Substitutions in a nanobody against a GNAT family N-acetyltransferase

The nanobody covers a surface of strands and loops, bordered by a helix, on a GNAT family N-acetyltransferase from Undibacterium. The structures and binding outcomes described here all come from computation, and none has been measured.

Target sequence: MLPVLIQAESPDHPDARLLLAELSARLVLLTGDSGQSSFCASDVQQDGACFVVARNPQGVPLACAAIRPGGQQVAELKRMYARPGQPGVAAQVLGWLEQQALQWGYRQICLAVRHSNPRAIAFYRKHGYAAIAPFGKYTESNLSLCMGKLLLPDNGVA

Starting nanobody: QVQLQESGGGLVQAGGSLRLSCAASEHTSSINAVGWFRQAPGKEREFVAAINLAGGSTYYADSVKGRFTISRDNAKRTQYLQMSSLKPEDTAVYYCAASRLLIASLEPGFYDYWGQGTQVTVSS

Folding the sequences together gives this model.
């Protein structure tokens, strides 16, 4: 894996806007819906939320994602995207956010992925996410698969 | 240790009703969601219903929605599955399950504790 630097920053930063625009365009092609309406910059202007960008050592943005409160010690993962040709960067961003969520006291991460996006579903399954009951706005539609993962402390504590 | 015990299974005519119960042992501090699964002969164990203990949100498989109701009595550590308008296709061994997940999984592999199962047979 190439080294990356992952830092929390505003979704309004020029690099963040570029990555989010690329994600929206890709999701329109895959599912017919950009997903833009489910996330805004104010979502990460609260305790227990952040948006991150991963960059290579030359400062080139490679990937992004966010977590925000999903209720009752649950964090919701949003806006996961890695540029093509960057193997392992999405996994590093996911791991970083899982650790941050654990440090903030979350016990579970949840997310929603369109059924028509099998690559994303396979990615999350590979990283220990399973189908869960619909949550939040996703209780009103069956277009998305809701997925979740229990967060456990690293250090061998059961 | 959490131990789960199902009861209430049996033989019922199509169109009938049946209520399953599942009681947990007294030590349940790590359980956050509970559910029911079923398995017909030769088939995979499939999700039926779940309830998230925080907030009481429920979720049902499409095949049972509108006919089955899951409920929970937290004081008794007992969950119930009320089954109505039963069909021969509902014939299966029914398992109760409990999970540490806060939002219940639809997948059996993510449940930490299981009952031994109770047979439900729906005759035409």
């Amino acid at each position: 894996m190439l080294p990356v630097l992952i830092q929390a920053e505003s979704p309004d930063h020029p690099d963040a806007r570029l990555l989010l625009a690329e994600l929206s365009a890709r999701l329109v092609l895959l599912t017919g819906d950009s997903g833009q309406s489910s996330f805004c910059a104010s979502d990460v202007q609260q305790d227990g939320a952040c948006f991150v960008v991963a960059r290579n050592p030359q400062g080139v943005p490679l990937a992004c994602a966010a977590i925000r409160p999903g209720g009752q010690q649950v964090a919701e993962l949003k806006r996961m995207y890695a540029r093509p040709g960057q193997p392992g960067v999405a996994a590093q961003v996911l791991g970083w956010l899982e650790q941050q969520a654990l440090q903030w006291g979350y016990r579970q991460i949840c997310l929603a992925v369109r059924h028509s996006n099998p690559r994303a579903i396979a990615f999350y399954r590979k990283h220990g996410y399973a189908a869960i009951a619909p949550f939040g706005k996703y209780t009103e539609s069956n277009l998305s698969l809701c997925m979740g993962k229990l967060l456990l402390p690293d250090n061998g504590v059961a | 240790q959490v131990q789960l015990q199902e009861s209430g299974g049996g033989l019922v005519q199509a169109g009938g009703s049946l209520r399953l119960s599942c009681a947990a042992s007294e030590h349940t501090s790590s359980i956050n969601a509970v559910g029911w699964f079923r398995q017909a002969p030769g088939k995979e164990r499939e999700f039926v219903a779940a309830i998230n203990l925080a907030g009481g949100s429920t979720y049902y498989a499409d095949s049972v929605k509108g006919r089955f109701t899951i409920s929970r009595d937290n004081a008794k550590r007992t969950q119930y599955l009320q089954m109505s308008s039963l069909k021969p296709e509902d014939t299966a061994v029914y398992y109760c399950a409990a999970s540490r997940l806060l939002i219940a999984s639809l997948e059996p592999g993510f449940y930490d504790y299981w009952g031994q199962g109770t047979q439900v047979t729906v005759s035409s």

Residues are numbered sequentially along each chain, without an antibody numbering scheme. Every substitution is in the nanobody, and each step is compared with the parent sequence, the best design up to that point.

1. What does Leu102→Ile do in CDR3, where the leucine rests against the target's Gln73, Val74 and Gln108 and its backbone hydrogen-bonds to Gln108? The modelled interface improves, and Ile102 joins the parent sequence. It keeps the hydrogen bond and the contacts with Gln73 and Val74, while its packing shifts from the target's Gln108 to Arg107. Branching nearer the backbone may suit an extended loop lying against a strand.

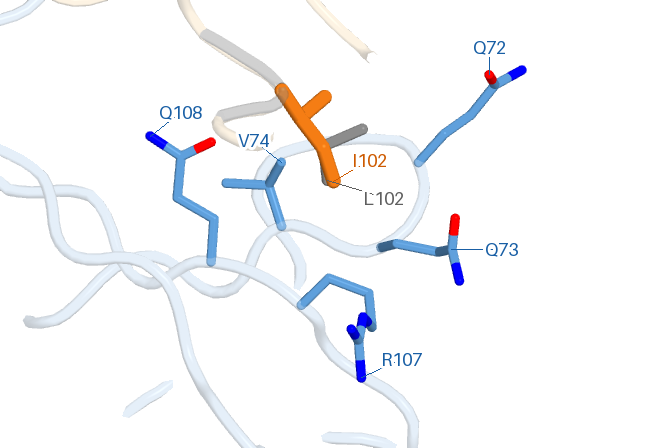
Leu102→Ile beside the target's Gln73, Val74, Arg107 and Gln108, with the old side chain gray, the new one orange and target residues blue. In every panel, a dashed line is a polar contact in that particular model; the text follows the consensus of the predictions, so the two can differ.

2. CDR3's Arg100 lies against the target's Leu150, while Glu107 forms a salt bridge with the target's Arg125, touches Ala130 and Ala131, and hydrogen-bonds to the Ala131 backbone. What follows from Arg100→Ala with Glu107→Ile? Predicted binding is far weaker, and no reliable pose emerges. Isoleucine can make neither of the glutamate's polar interactions, a likely cost, though shortening Arg100 may also matter.

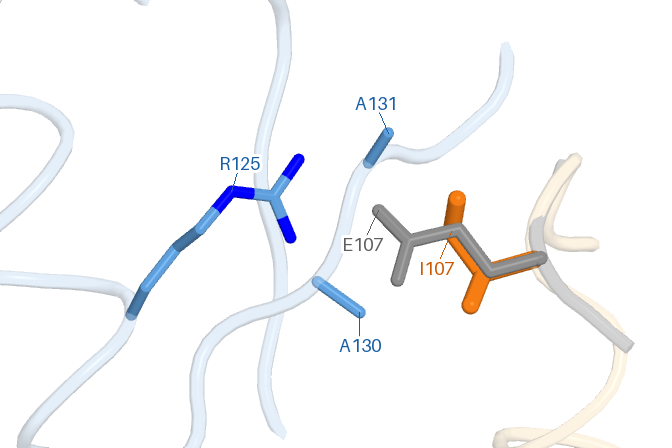
Glu107→Ile, laid onto the parent's pose, near the target's Arg125, Ala130 and Ala131.

3. How does Glu107→Asp fare alone, keeping the charge that pairs with the target's Arg125 on a shorter side chain? The predicted effect is strongly negative. Asp107 only grazes the target's Ala130 and Ala131, and both the salt bridge and the hydrogen bond disappear. The charge apparently needs glutamate's extra carbon to reach its partners.

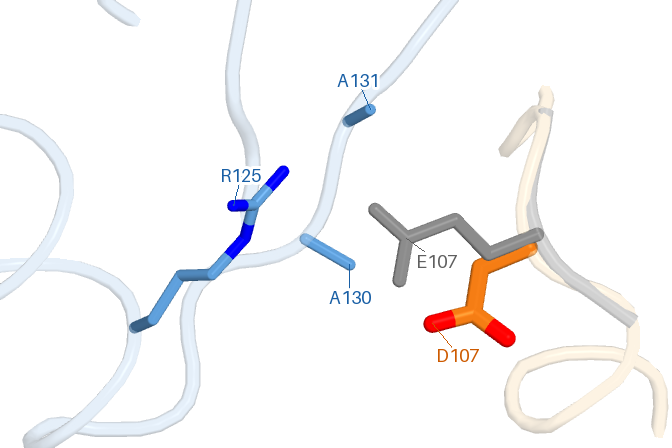
Glu107→Asp with the target's Arg125, Ala130 and Ala131.

4. Leu106 in CDR3 makes a backbone-to-backbone hydrogen bond with the target's Ala131 and nestles against Ala131 and Ile132. What happens when Leu106→Val accompanies Glu107→Asp, at the salt bridge? The modelled interface deteriorates sharply, leaving no dependable pose. Aspartate is costly enough alone, so this says little about valine.

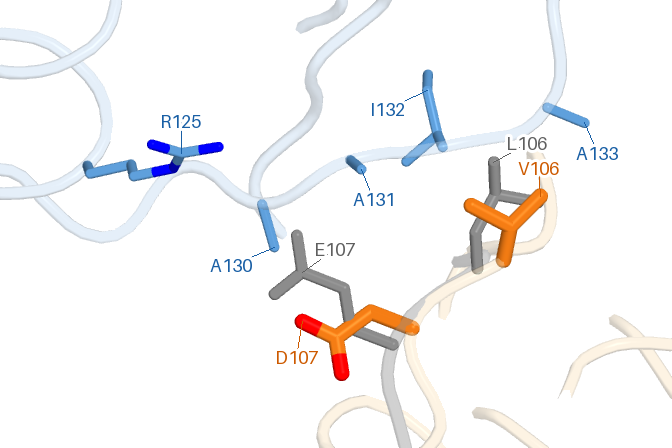
Leu106→Val and Glu107→Asp near the target's Arg125, Ala131 and Ile132.

5. Neither Ala33 in CDR1 nor Gly55 in CDR2 has a lasting contact with the target. What comes of Ala33→Ser with Gly55→Phe? Predicted binding is stronger, and both enter the parent sequence. Ser33 makes no regular contact, but Phe55 settles against the target's Gly71, Gln72 and Val74, and the nanobody's Ala54 now meets Gln72. The ring plausibly helps by covering more surface, although neither substitution is tested alone.

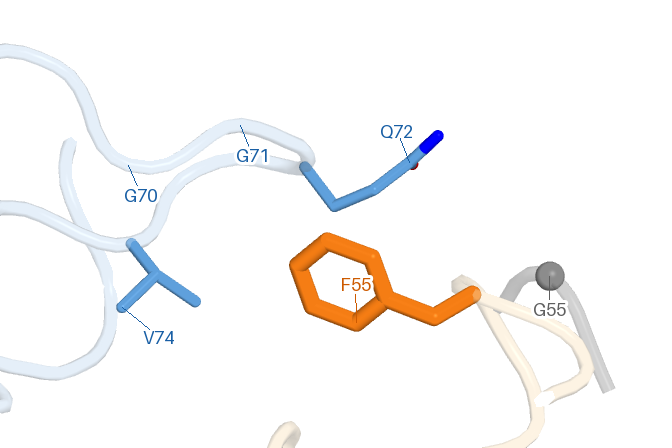
Gly55→Phe with the target's Gly70, Gly71, Gln72 and Val74.

6. Ala54 now touches the target's Gln72, and Leu106 lies along its Ala131 and Ile132. What is the effect of Ala54→Thr with Leu106→Met? The predicted effect is heavily negative, and the nanobody cannot be placed with confidence. Threonine may crowd Gln72, or flexible methionine may fit less snugly than leucine; the two cannot be separated.

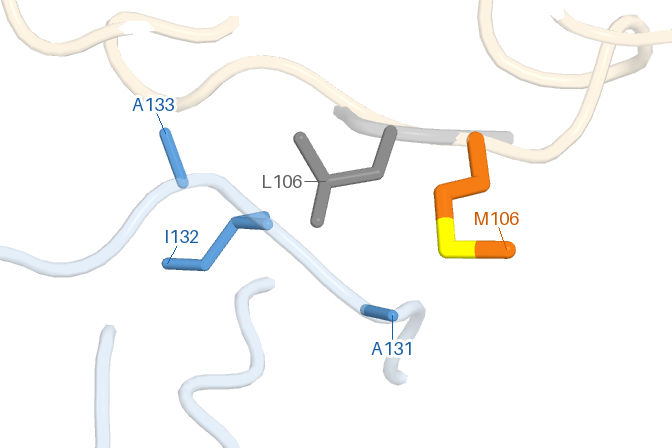
Leu106→Met beside the target's Ala131, Ile132 and Ala133.

7. Tyr111 in CDR3 has no persistent contact with the target, so what does Tyr111→Trp do? The modelled interface deteriorates. Trp111 also stays clear of the target, yet Ala54 loses the target's Gln72, and Phe55 loses Gly71 and Val74. The larger ring may shift the nanobody's loops indirectly, but the contacts do not show how.

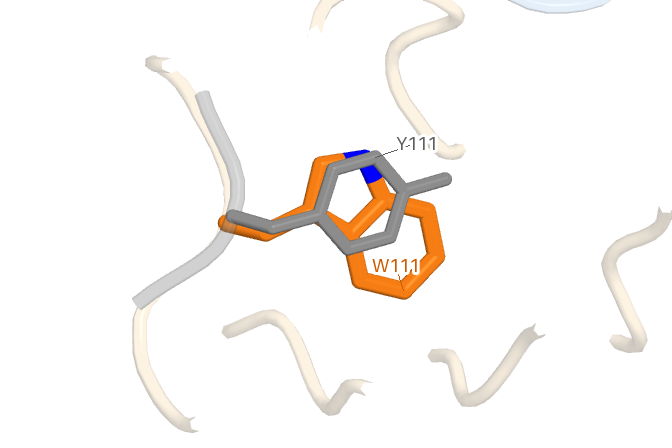
Tyr111→Trp, with no target residue close enough to be drawn.

8. Ile102 sits against the target's Gln73 and Val74, its backbone bonded to Gln108. How does Ile102→Phe compare? Predicted binding is much weaker. Phe102 keeps those interactions and also touches the target's Arg107, so the contacts alone do not explain the drop. The site may suit a compact aliphatic side chain better than a broad ring.

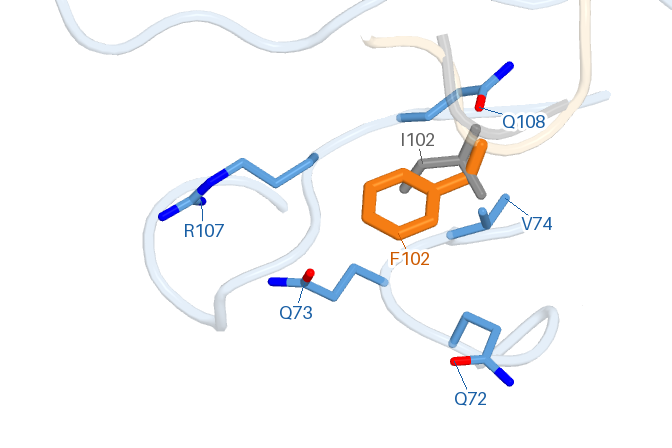
Ile102→Phe among the target's Gln73, Val74, Arg107 and Gln108.

9. Ala104 in CDR3 shares a backbone-to-backbone hydrogen bond with the target's Ala133, and Glu107 pairs with its Arg125. What results from Ala104→Leu with Glu107→Asp? The predicted effect is severely negative, with no trustworthy pose. Leucine might crowd the paired backbones, but the shortened acid could account for the loss by itself.

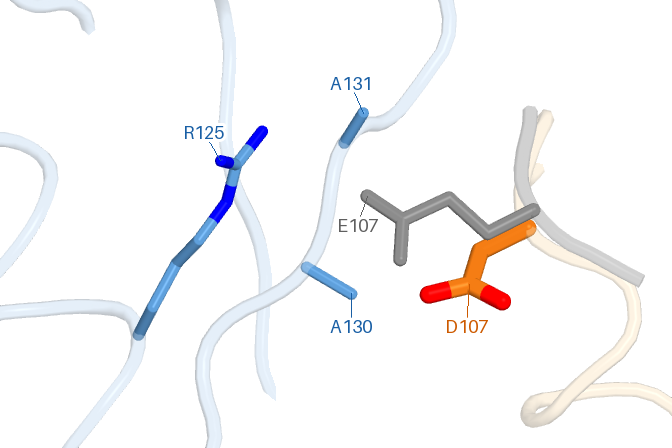
Glu107→Asp near the target's Arg125, Ala130 and Ala131.

10. In CDR3, Ile102 contacts the target's Gln73 and Val74, and Ser105 hydrogen-bonds to the backbone of its Ala131. What about Ile102→Lys with Ser105→Ile? The modelled interface deteriorates greatly, and the pose becomes uncertain. Lysine brings a positive charge near the target's Val74 and Arg107, while isoleucine lacks serine's hydroxyl. Either could be responsible.

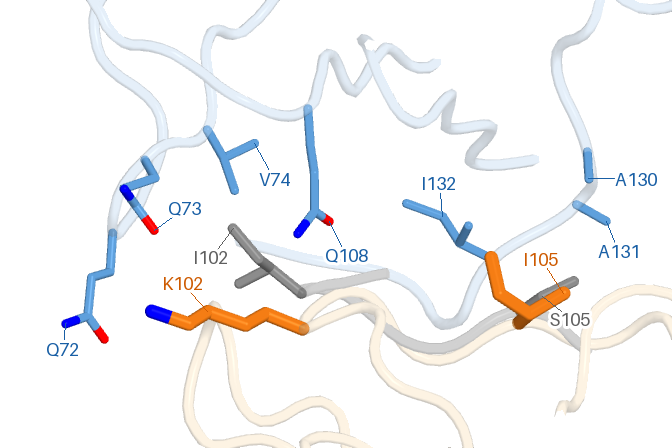
Ile102→Lys and Ser105→Ile with the target's Gln73, Val74, Gln108 and Ala131.

11. Ile103 in CDR3 is surrounded by the target's Val74, Cys110, Ile132, Ala133 and Phe135, and its backbone hydrogen-bonds to Gln108. What does Ile103→Gln do? Predicted binding is far weaker, and no convincing pose remains. These surrounding side chains form a hydrophobic pocket, where a polar amide would probably give up water without finding good partners.

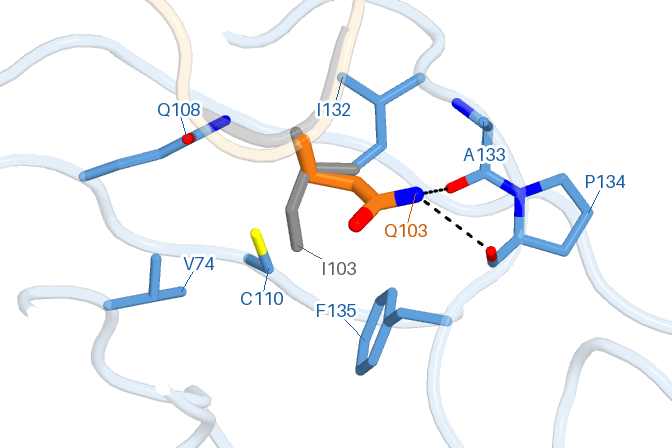
Ile103→Gln among the target's Val74, Cys110, Ile132, Ala133 and Phe135.

12. Ser29 and Ser30 in CDR1 make no consistent contact with the target. How do Ser29→Pro and Ser30→Tyr fare together? The predicted effect is strongly negative. Pro29 stays off the target, and Tyr30 merely brushes the target's Arg107, which does not explain the result. Proline's rigidity or tyrosine's bulk may reshape the loop.

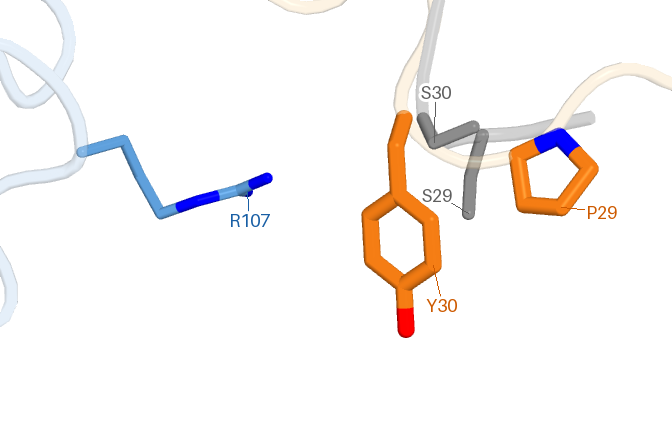
Ser29→Pro and Ser30→Tyr with the target's Arg107.

13. Gly56 in CDR2 has no regular target contact, while Phe110 in CDR3 leans on the target's Ala130. What follows from Gly56→Asp with Phe110→Ser? The modelled interface improves, and the parent sequence takes both. Asp56 finds no lasting partner and Ser110 only skims Ala130, so the contacts leave the gain unexplained. The ring appears dispensable here, but neither substitution can be credited alone.

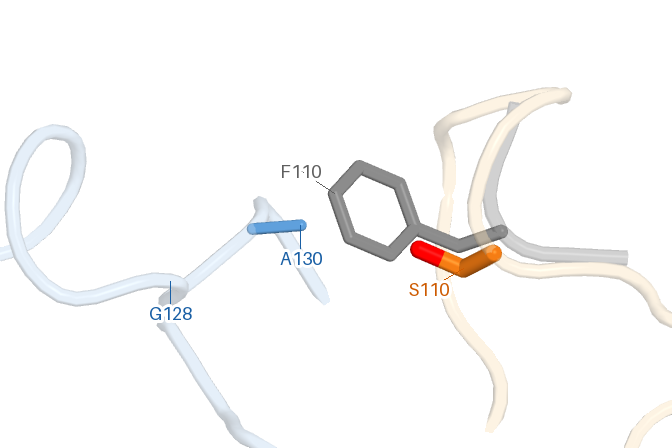
Phe110→Ser near the target's Gly128 and Ala130.

14. Ala104 pairs its backbone with the target's Ala133, and Ser110 lightly touches its Ala130. What happens with Ala104→Asp and Ser110→Tyr? Predicted binding is much weaker, without a credible pose. Earlier parents accommodate a ring at position 110, which makes the bulkier, charged Asp104 beside the target's backbone the likelier cause, though this is not isolated.

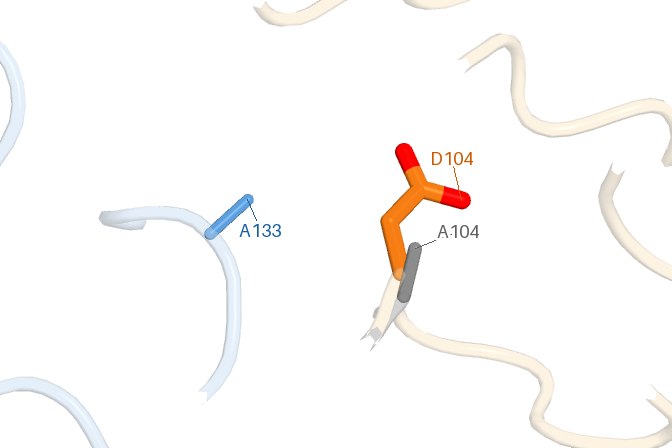
Ala104→Asp beside the target's Ala133.

15. Leu101 in CDR3 rests on the target's Gln108 and Leu150, and Ala104 bonds to the backbone of its Ala133. What is the result of Leu101→Thr with Ala104→Val? The modelled interface deteriorates steeply, and no pose is well supported. Threonine offers Leu150 less hydrophobic surface, and valine may crowd the backbone pairing; either or both could matter.

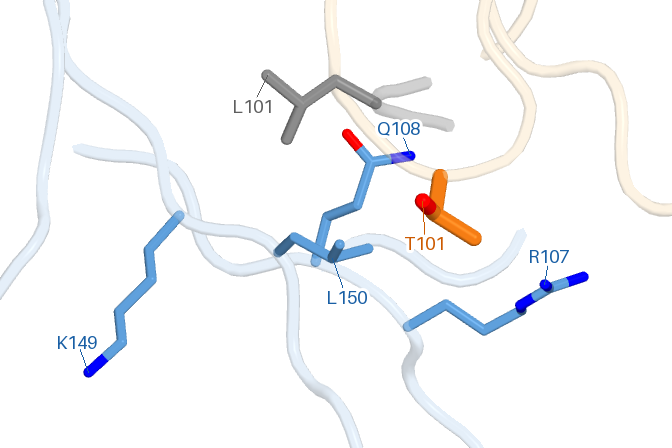
Leu101→Thr with the target's Arg107, Gln108, Lys149 and Leu150.

16. What does Ser105→Val do alone, at the serine that hydrogen-bonds to the backbone of the target's Ala131? The predicted effect is severely negative, and the nanobody's placement becomes unreliable. Like isoleucine in step 10, valine adds branched bulk and has no hydroxyl, suggesting that this position needs a small hydrogen-bond donor.

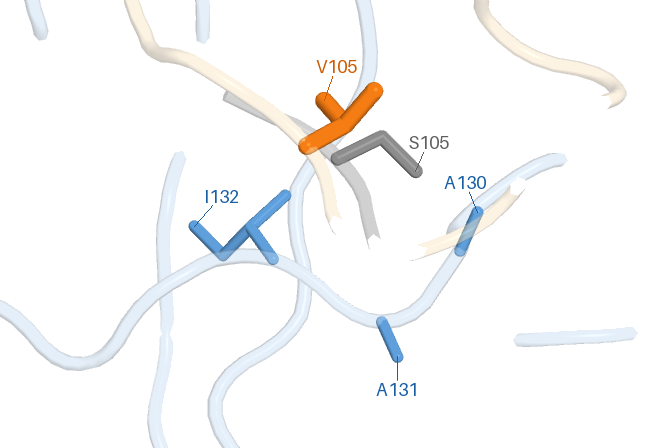
Ser105→Val, laid onto the parent's pose, beside the target's Ala130, Ala131 and Ile132.

17. Leu101 covers the target's Gln108 and Leu150, and Ile103 occupies the pocket between its Val74 and Phe135. How does Leu101→Thr fare with Ile103→Phe? Predicted binding is far weaker, with no dependable pose. The ring may be too large for the pocket, but Thr101 also appears in step 15, so the cause stays open.

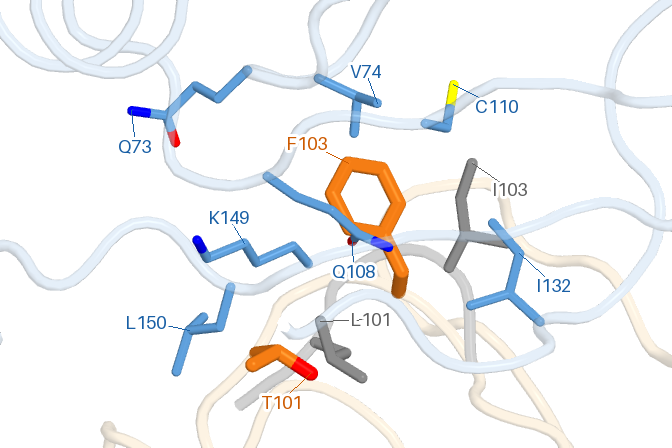
Leu101→Thr and Ile103→Phe, laid onto the parent's pose, with the target's Val74, Gln108, Cys110, Ile132 and Leu150.

The best design is the one from step 13, carrying Ala33→Ser, Gly55→Phe, Gly56→Asp, Leu102→Ile and Phe110→Ser. Its predicted binding is far stronger than that of the starting nanobody, and its interface is modelled with confidence.

Final nanobody: QVQLQESGGGLVQAGGSLRLSCAASEHTSSINSVGWFRQAPGKEREFVAAINLAFDSTYYADSVKGRFTISRDNAKRTQYLQMSSLKPEDTAVYYCAASRLIIASLEPGSYDYWGQGTQVTVSS

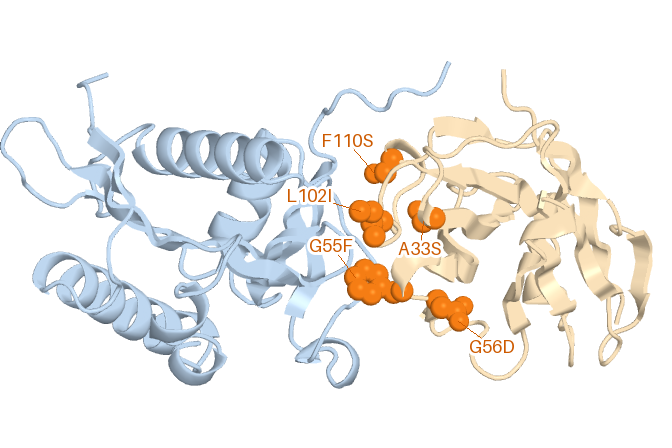
The whole final complex, with the target pale blue, the nanobody pale orange and the side chains that differ from the start as orange spheres.

The predictions favor an interface carried by CDR3 positions 100 to 107. Arg100 and Leu101 cover the target's Leu150, and position 102 does best with isoleucine beside the target's Val74. Position 103 needs a hydrophobic side chain for the pocket of the target's Val74, Cys110, Ile132, Ala133 and Phe135. Ala104 and Leu106 pair their backbones with the target's Ala133 and Ala131, and are best kept, although they are only ever changed alongside other residues. Position 105 favors serine's small hydroxyl side chain, and position 107 an acid long enough to reach the target's Arg125. In CDR2, Tyr59 rests on the target's Ala133 and Pro134, while Ala54 and an aromatic Phe55 extend the interface around its Gln72.

The predictions argue against phenylalanine at nanobody position 102, a polar amide at 103, a branched hydrophobic residue at 105, a shorter acid at 107 and probably extra bulk at 104. They also disfavor Trp111 and the pairing of Pro29 with Tyr30, even though these positions scarcely meet the target.